Client: A tryptophan stands out on one of the target's helices, with leucine-rich strands and several loops making up the surrounding site. The target is a putative bacterial UDP-binding protein, possibly just one domain of it, and the binder is a nanobody.

Target sequence: MINATVPLVLGIAYKRDIDDVRESPSVLVMELLRNWGADISYSDPHVQTFPVMREHSFDLSSVPLSPETLAQQDAVLLLTDHTHFDYEMIAEHASLLIDTRGVYRRLGITLPTA

Starting nanobody: DVQLVESGGGLVQAGGSLGLSCAASGTSSDFNIVGWYRQAPGKQREMVATSFSGGFIFYADSAKGRFTISRDNAKNTVYLQMNSLKPEDTAVYYCNYVDLDGGHELDEYWGQGTQVTVSS

Predicted complex (target, then binder):
């Protein structure tokens, strides 16, 4: 039972280290999650407030990352691999981390299996 | 090319159970969303259960407590165990696969569907 799931999305920009969310796959995943009823949030150092858009818009602002905020999420979804993320801290404190970009493989960090 | 083949559908009496399977082939991504949707006659297709690789799972309210999604990664197969079936569960059930490991787009694939009919 995964009722009231609270996922945190890491990175919503179209690609690494930019602030443009137009046509971002991350935003499309956020739409799926919202449509399913998830209580989503995001963190993106380049996009502090989700921009006003006619489609796929959210009334959300970037949450700061800390051991506490990461531990409070049911799942952490790494969708845009910004250089500035503290990848070791994220992996240490996220209860469930989904790395869609292969960053942890490139860093040689083994993630716990679910 | 990705191919998804559902099986396990059929006719069952209310209160009964069915297990659905979706065998995937041609997949190249370790990072994906796999799920079950259904479409009853005259209704829009709706999500029933979804699973991200890595263990994140989401159920529609209509499925919670009765349906269980699971994966067998060695067989590249996803399952939906449906218990306590009701006539309103009658629908064509579709397997859905979304590739998260792609570039700037999500690649989405659908199976042909398997009919589930629950008689009163």
């Amino acid at each position: 039972m995964i009722n009231a799931t609270v996922p945190l999305v890491l990175g919503i920009a179209y690609k690494r280290d930019i602030d443009d969310v137009r046509e971002s796959p991350s935003v499309l995943v956020m739409e799926l999650l919202r449509n399913w009823g998830a209580d989503i949030s995001y963190s993106d150092p380049h996009v502090q407030t989700f921009p006003v858009m006619r489609e796929h818009s959210f009334d959300l602002s970037s949450v700061p990352l800390s051991p506490e905020t990461l531990a409070q999420q049911d799942a952490v979804l790494l969708l845009t691999d910004h250089t500035h993320f503290d990848y070791e801290m994220i992996a240490e404190h996220a209860s469930l981390l989904i790395d869609t970009r292969g960053v942890y493989r490139r860093l040689g960090i083994t993630l716990p299996t679910a | 090319d990705v191919q998804l083949v559902e099986s396990g559908g059929g006719l069952v009496q209310a209160g009964g159970s069915l297990g659905l399977s979706c065998a995937a082939s041609g997949t190249s991504s370790d990072f994906n969303i796999v799920g079950w949707y259904r479409q009853a006659p005259g209704k829009q297709r709706e999500m029933v259960a979804t699973s991200f690789s890595g263990g994140f799972i989401f159920y529609a309210d209509s499925a919670k407590g009765r349906f269980t999604i699971s994966r067998d990664n060695a067989k590249n197969t996803v399952y939906l165990q449906m218990n306590s079936l009701k006539p309103e569960d009658t629908a064509v059930y579709y397997c859905n696969y979304v590739d998260l490991d792609g570039g700037h787009e999500l690649d989405e694939y659908w199976g042909q569907g398997t009919q589930v009919t629950v008689s009163s």

How does the nanobody sit?

Consultant: Every structure and outcome here is a prediction, with no measured affinity behind it. Numbering is sequential along each chain, without an antibody scheme, and mutations are always in the binder.

The tryptophan is the target's Trp36, touched by the binder's framework Met47 and CDR2 residues Thr50, Phe52 and Phe58. Binder Phe56 lies against neighbouring nonpolar side chains, while CDR1 and CDR3 reach the loop carrying target Thr100 and Arg101.

Client: True or false: compared with the starting design, Gly54Tyr+Phe56Thr changes binding very little.

Consultant: False; predicted binding deteriorates sharply. In CDR2, Gly54 only grazes the target, but Phe56 packs against target Thr5, Pro7, Leu33 and Ala75. The variant has no reliable pose. Losing that ring is a plausible cause, though the bulky new tyrosine could also contribute.

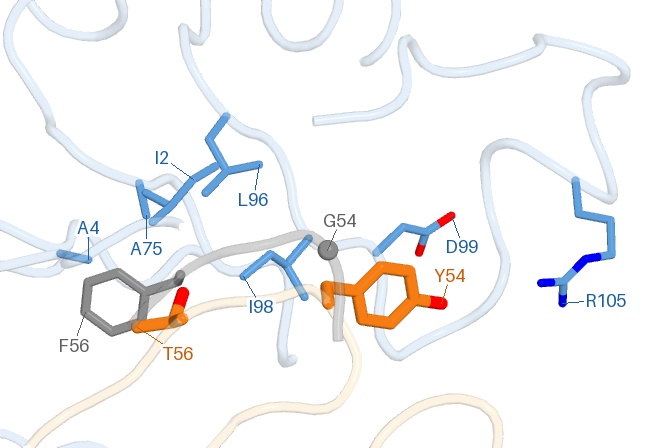
Gly54Tyr+Phe56Thr near target Ala75, Leu96 and Ile98, with old side chains gray, new ones orange and target residues blue. These views use one predicted model apiece and draw its polar contacts as dashes; the description keeps to bonds found in a majority of the models.

Client: What is the net effect of Gly54Pro+Leu100Phe?

Consultant: A predicted gain in binding, so this becomes the running best. In CDR3, Leu100 touches target Thr100, and the larger phenylalanine also reaches target Val29. Pro54 makes no consistent contact, though it may stiffen CDR2. Elsewhere, binder Asp30 gains a salt bridge to target Arg105, binder Ser53 a hydrogen bond to target Ala114's backbone, and binder His104 contact with target Lys15. Neither mutation can take the credit alone.

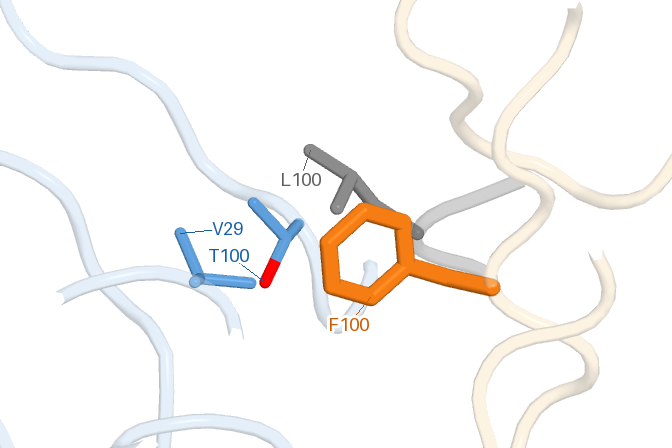
Leu100Phe with target Val29 and Thr100.

Client: Should Ile57Pro be considered a downgrade from the running best?

Consultant: Yes, a predicted downgrade. Neither residue holds a steady target contact, but binder Ser53 loses its hydrogen bond to target Ala114. Proline restricts the backbone and lacks an amide hydrogen, so it may distort CDR2.

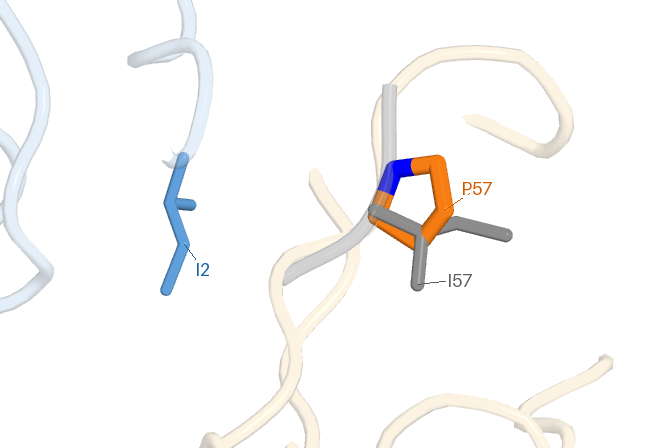
Ile57Pro with target Ile2.

Client: Could you help me understand how Gly55Arg affects recognition of the target?

Consultant: Predicted recognition improves, and the mutation is carried forward. The CDR2 glycine merely brushes target Leu96 and Ala114. Arginine packs against both, hydrogen-bonds to the backbone of target Thr113, and forms a backbone-to-backbone hydrogen bond with Ala114. Binder Ser53 also settles against that alanine. Arginine's long stem and polar tip seem suited to this mix of nonpolar side chains and accessible backbone.

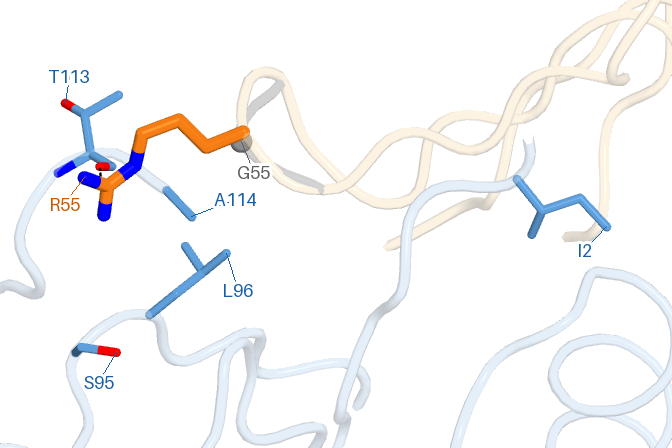
Gly55Arg with target Leu96, Thr113 and Ala114.

Client: Assume Phe100Tyr is introduced. Is binding predicted to drop?

Consultant: Yes, it is. In the running best, Phe100 rests on target Leu79 and Thr100. Tyrosine keeps the threonine but trades the leucine for target Pro25 and Arg101. Its hydroxyl may be poorly accommodated near the leucine, shifting the ring.

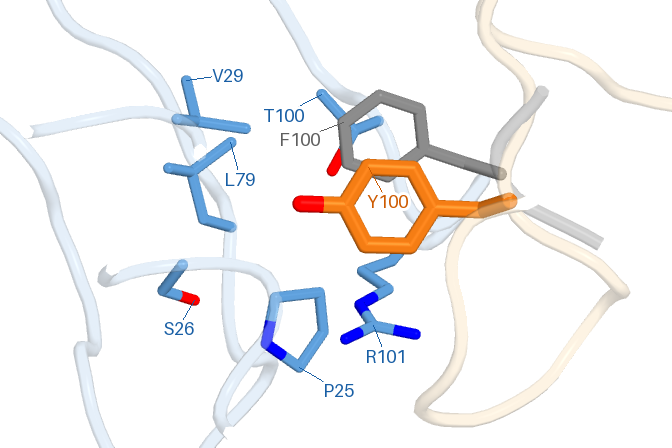
Phe100Tyr with target Pro25, Leu79, Thr100 and Arg101.

Client: True or false: Phe52Arg makes little difference to binding.

Consultant: False; predicted binding is far worse. Phe52 in CDR2 nestles among target Val29, Leu33, Trp36 and Leu77, and with arginine no dependable pose emerges. Burying a charge among those hydrophobic side chains is probably too costly.

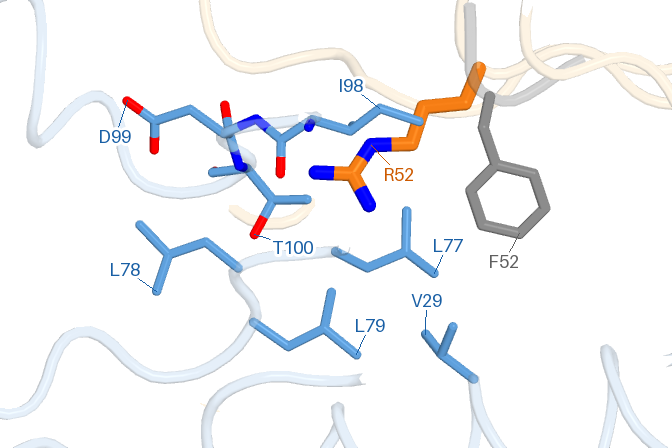
Phe52Arg, laid onto the earlier design's pose, with target Val29, Leu77 and Ile98.

Client: What is the net effect of Phe56Ile+Gly102Trp?

Consultant: A predicted loss in binding. Phe56 now spans target Thr5, Pro7, Leu33, Ala75, Leu77, Leu96 and Ile98. Isoleucine keeps just the last two and adds target Ala4. In CDR3, Gly102 skims target Arg101, while tryptophan finds no steady partner. Binder Leu106 gains target Val29, but binder Phe52 leaves target Trp36 and binder Ser53 leaves target Ala114. Isoleucine may underfill the pocket, although the two mutations' effects cannot be separated.

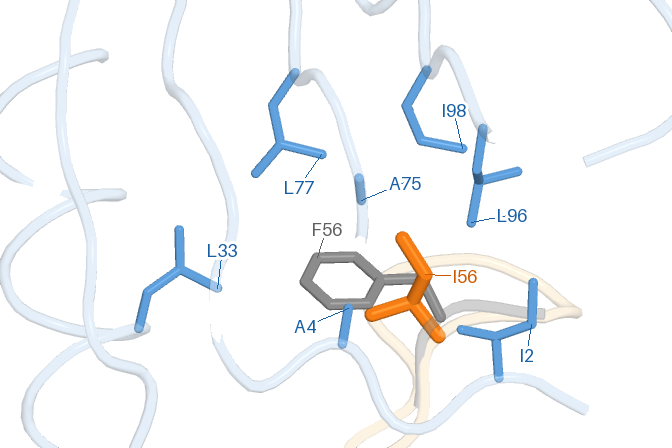
Phe56Ile with target Ala4, Leu33, Leu77, Leu96 and Ile98.

Client: Would Thr50Ile count as a downgrade?

Consultant: Yes, the prediction is a downgrade. Both side chains pack against target Trp36, so the contacts do not explain it. Threonine's smaller size or its hydroxyl may matter.

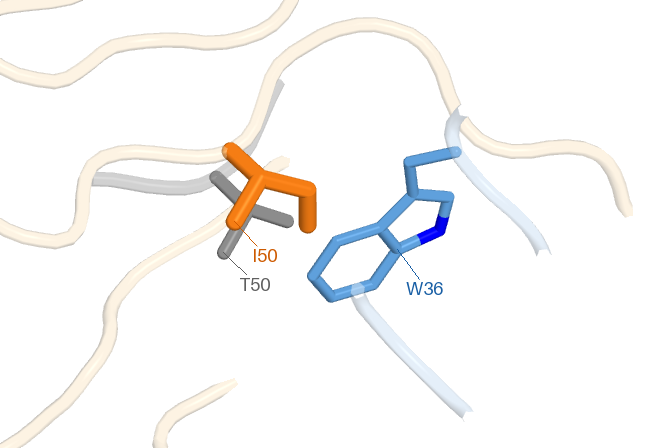
Thr50Ile with target Trp36.

Client: How does Val98Leu affect recognition?

Consultant: Modelled recognition improves, making this the running best. Valine at this CDR3 position has no steady target contact, and leucine only just reaches target Leu32. That is thin evidence for a mechanism, but the longer side chain may fill a gap or support the loop.

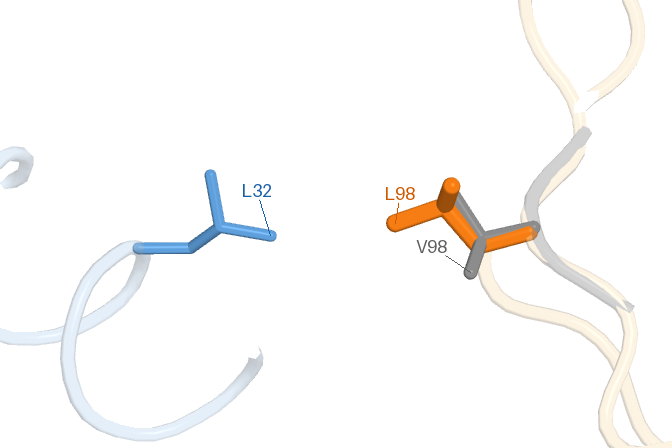
Val98Leu with target Leu32.

Client: Suppose Gly103Glu is introduced. Is binding expected to drop?

Consultant: No, it is expected to stay level, so glycine remains. Either residue hydrogen-bonds through its backbone to target Arg101. The added negative charge forms no salt bridge, despite that arginine being close.

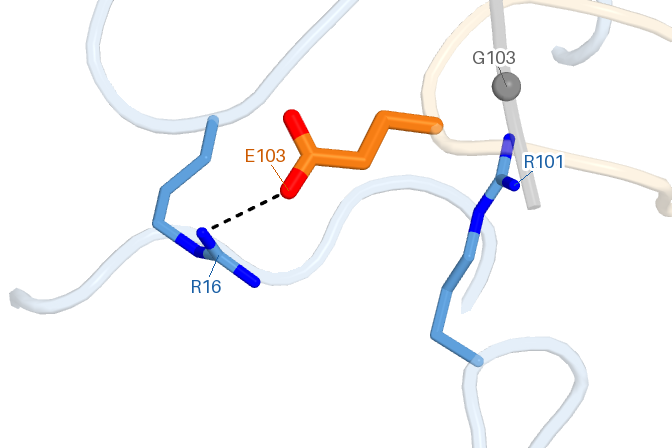
Gly103Glu with target Arg16 and Arg101.

Client: True or false: Asp30Tyr+His104Glu leaves binding much as it is.

Consultant: True, as predicted, and neither is kept. In CDR1, tyrosine exchanges aspartate's salt bridge to target Arg105 for packing along target Thr100, Arg101, Gly102 and Arg105. In CDR3, glutamate lies against target Tyr14 and Lys15, just as histidine does. The broader packing may offset the lost charge pair.

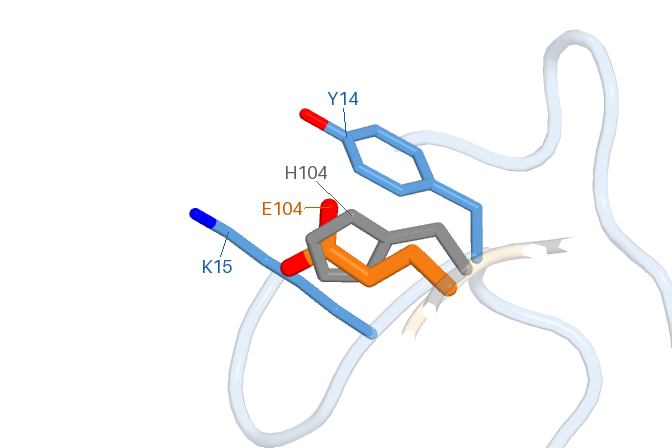
His104Glu with target Tyr14 and Lys15.

Client: What is the net effect of Phe58Tyr?

Consultant: No net effect is predicted, so phenylalanine stays. Tyrosine retains target Leu33 and Trp36, swaps target Thr5 and Ala38 for Asn3 and Ala4, and hydrogen-bonds to Ala4's backbone. Binder Arg55 and Ile57 gain backbone hydrogen bonds with target Met1. However, binder Phe56 gives up target Thr5, Pro7 and Leu33 while gaining Ala4. The gains and losses around the target's N-terminus appear to cancel.

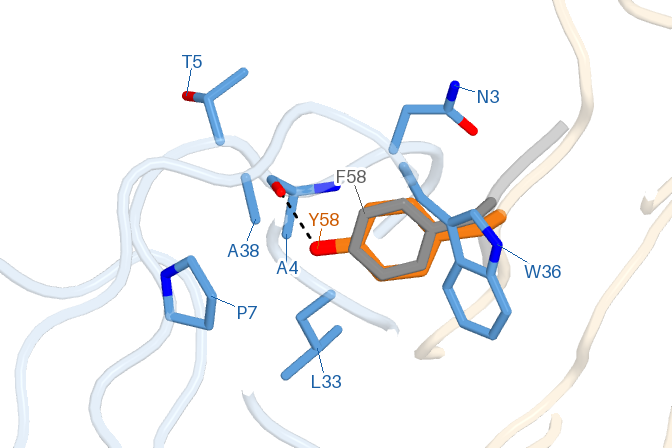
Phe58Tyr with target Asn3, Ala4, Thr5, Leu33 and Trp36.

Client: Is His104Gln a downgrade?

Consultant: No, essentially a lateral move in the predictions, and it is not adopted. Glutamine keeps histidine's contacts with target Tyr14 and Lys15, suggesting that the ring is dispensable.

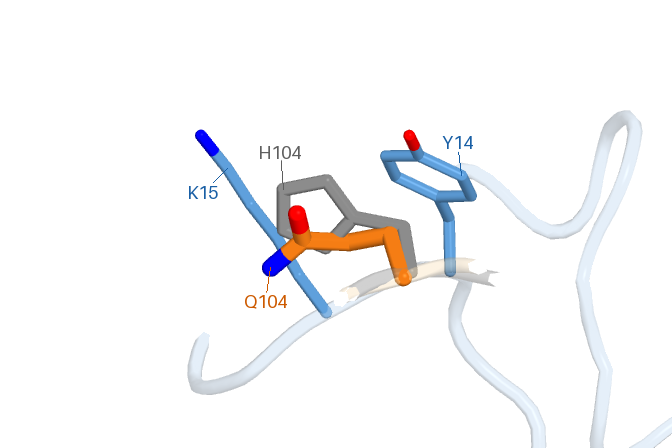
His104Gln with target Tyr14 and Lys15.

Client: I wonder what Phe100Lys+His104Met does to recognition.

Consultant: Predicted recognition suffers. Lysine keeps target Thr100 but loses target Leu79, and it places a positive charge near target Arg101. Methionine keeps target Tyr14 and Lys15 and adds Thr80 and Arg101. Binder Tyr59 gains target Met1, while binder Phe56 loses target Leu96. Given the tolerance seen at binder position 104, lysine is the likelier cause, though it is not tested alone.

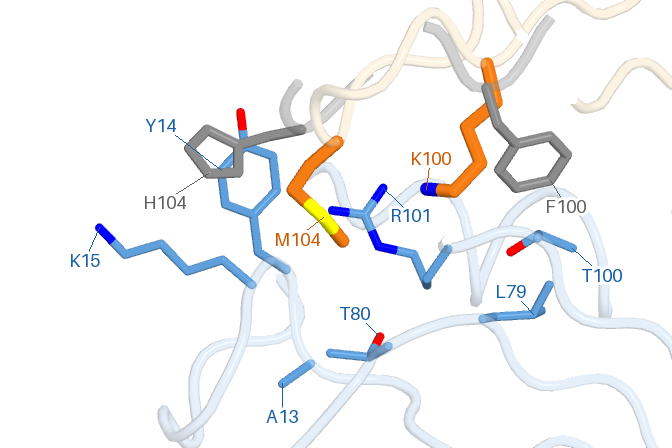
Phe100Lys+His104Met with target Tyr14, Lys15, Leu79, Thr100 and Arg101.

Client: Assume Phe56Arg is introduced. Is binding predicted to drop?

Consultant: Yes, and steeply. Phenylalanine's broad hydrophobic footprint shrinks to contact with target Thr5 and Asp74. Binder Phe52 loses target Trp36, and binder Arg55 loses target Leu96 and Ala114. New contacts from binder Ile33, Phe52 and Phe100, to target Trp36, Ile98 and Val29 respectively, do not compensate. The pocket apparently cannot accept a charge, and the surrounding interface shifts.

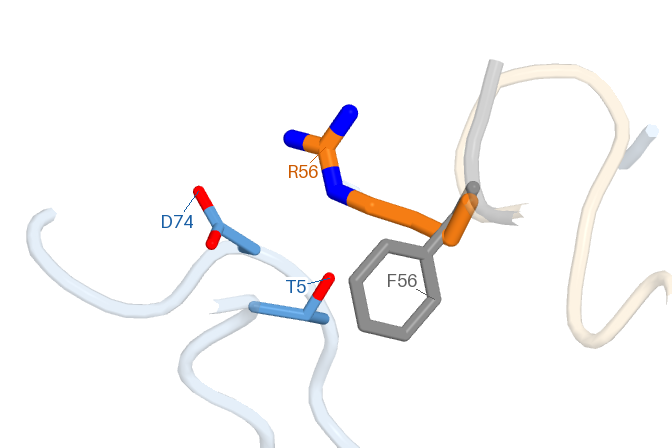
Phe56Arg, with the old binder laid onto the new pose, beside target Thr5 and Asp74.

Client: True or false: His104Val changes binding very little.

Consultant: True in the model, so histidine stays. Even a small nonpolar residue keeps contact with target Tyr14 and Lys15. Binder Phe56 trades target Thr5 and Leu96 for Ala4, and binder Tyr59 touches target Met1, with no evident consequence.

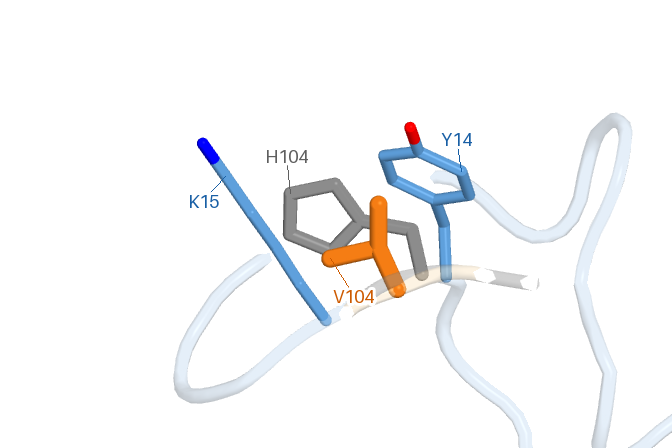
His104Val with target Tyr14 and Lys15.

Client: What is the net effect of Ile33Val?

Consultant: None is predicted, and isoleucine is retained. This CDR1 residue only grazes target Val29. The shorter valine loses that touch while binder Phe100 picks it up, so little seems to be at stake.

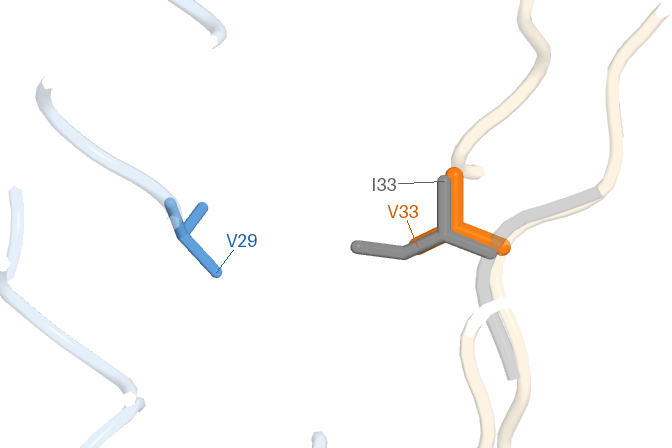
Ile33Val with target Val29.

Client: Which design comes out best overall?

Consultant: The one carrying Gly54Pro+Gly55Arg+Val98Leu+Leu100Phe. It is predicted to bind far better than the starting nanobody, with a confidently modelled interface.

Final nanobody: DVQLVESGGGLVQAGGSLGLSCAASGTSSDFNIVGWYRQAPGKQREMVATSFSPRFIFYADSAKGRFTISRDNAKNTVYLQMNSLKPEDTAVYYCNYLDFDGGHELDEYWGQGTQVTVSS

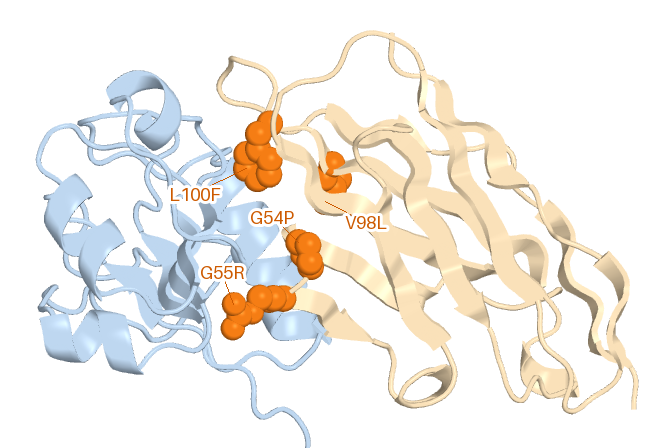
The whole final complex, with the target pale blue, the binder pale orange and side chains that differ from the start as orange spheres.

Client: So what does this target want from a binder?

Consultant: Above all, the predictions favor hydrophobic rings in CDR2. Binder Phe52 sits among target Val29, Leu33, Trp36 and Leu77, and binder Phe56 fills the adjoining pocket reaching target Pro7, Leu96 and Ile98. Beside target Trp36, binder position 58 accepts phenylalanine or tyrosine, while position 50 prefers threonine to isoleucine.

At the edge, they favor binder Arg55, lying along target Leu96 and Ala114. In CDR3, they favor leucine over valine at 98, and phenylalanine at 100 against target Leu79 and Thr100. Binder Pro54 belongs to the best design, but its own contribution is unresolved. Binder position 104 is permissive, and the substitutions tried at 30, 33 and 103 leave predicted binding level.

The changes to avoid are arginine at binder position 52 or 56, proline at 57 and tyrosine at 100. Smaller side chains at 56 and lysine at 100 also look unfavorable, though they appear only in paired mutations.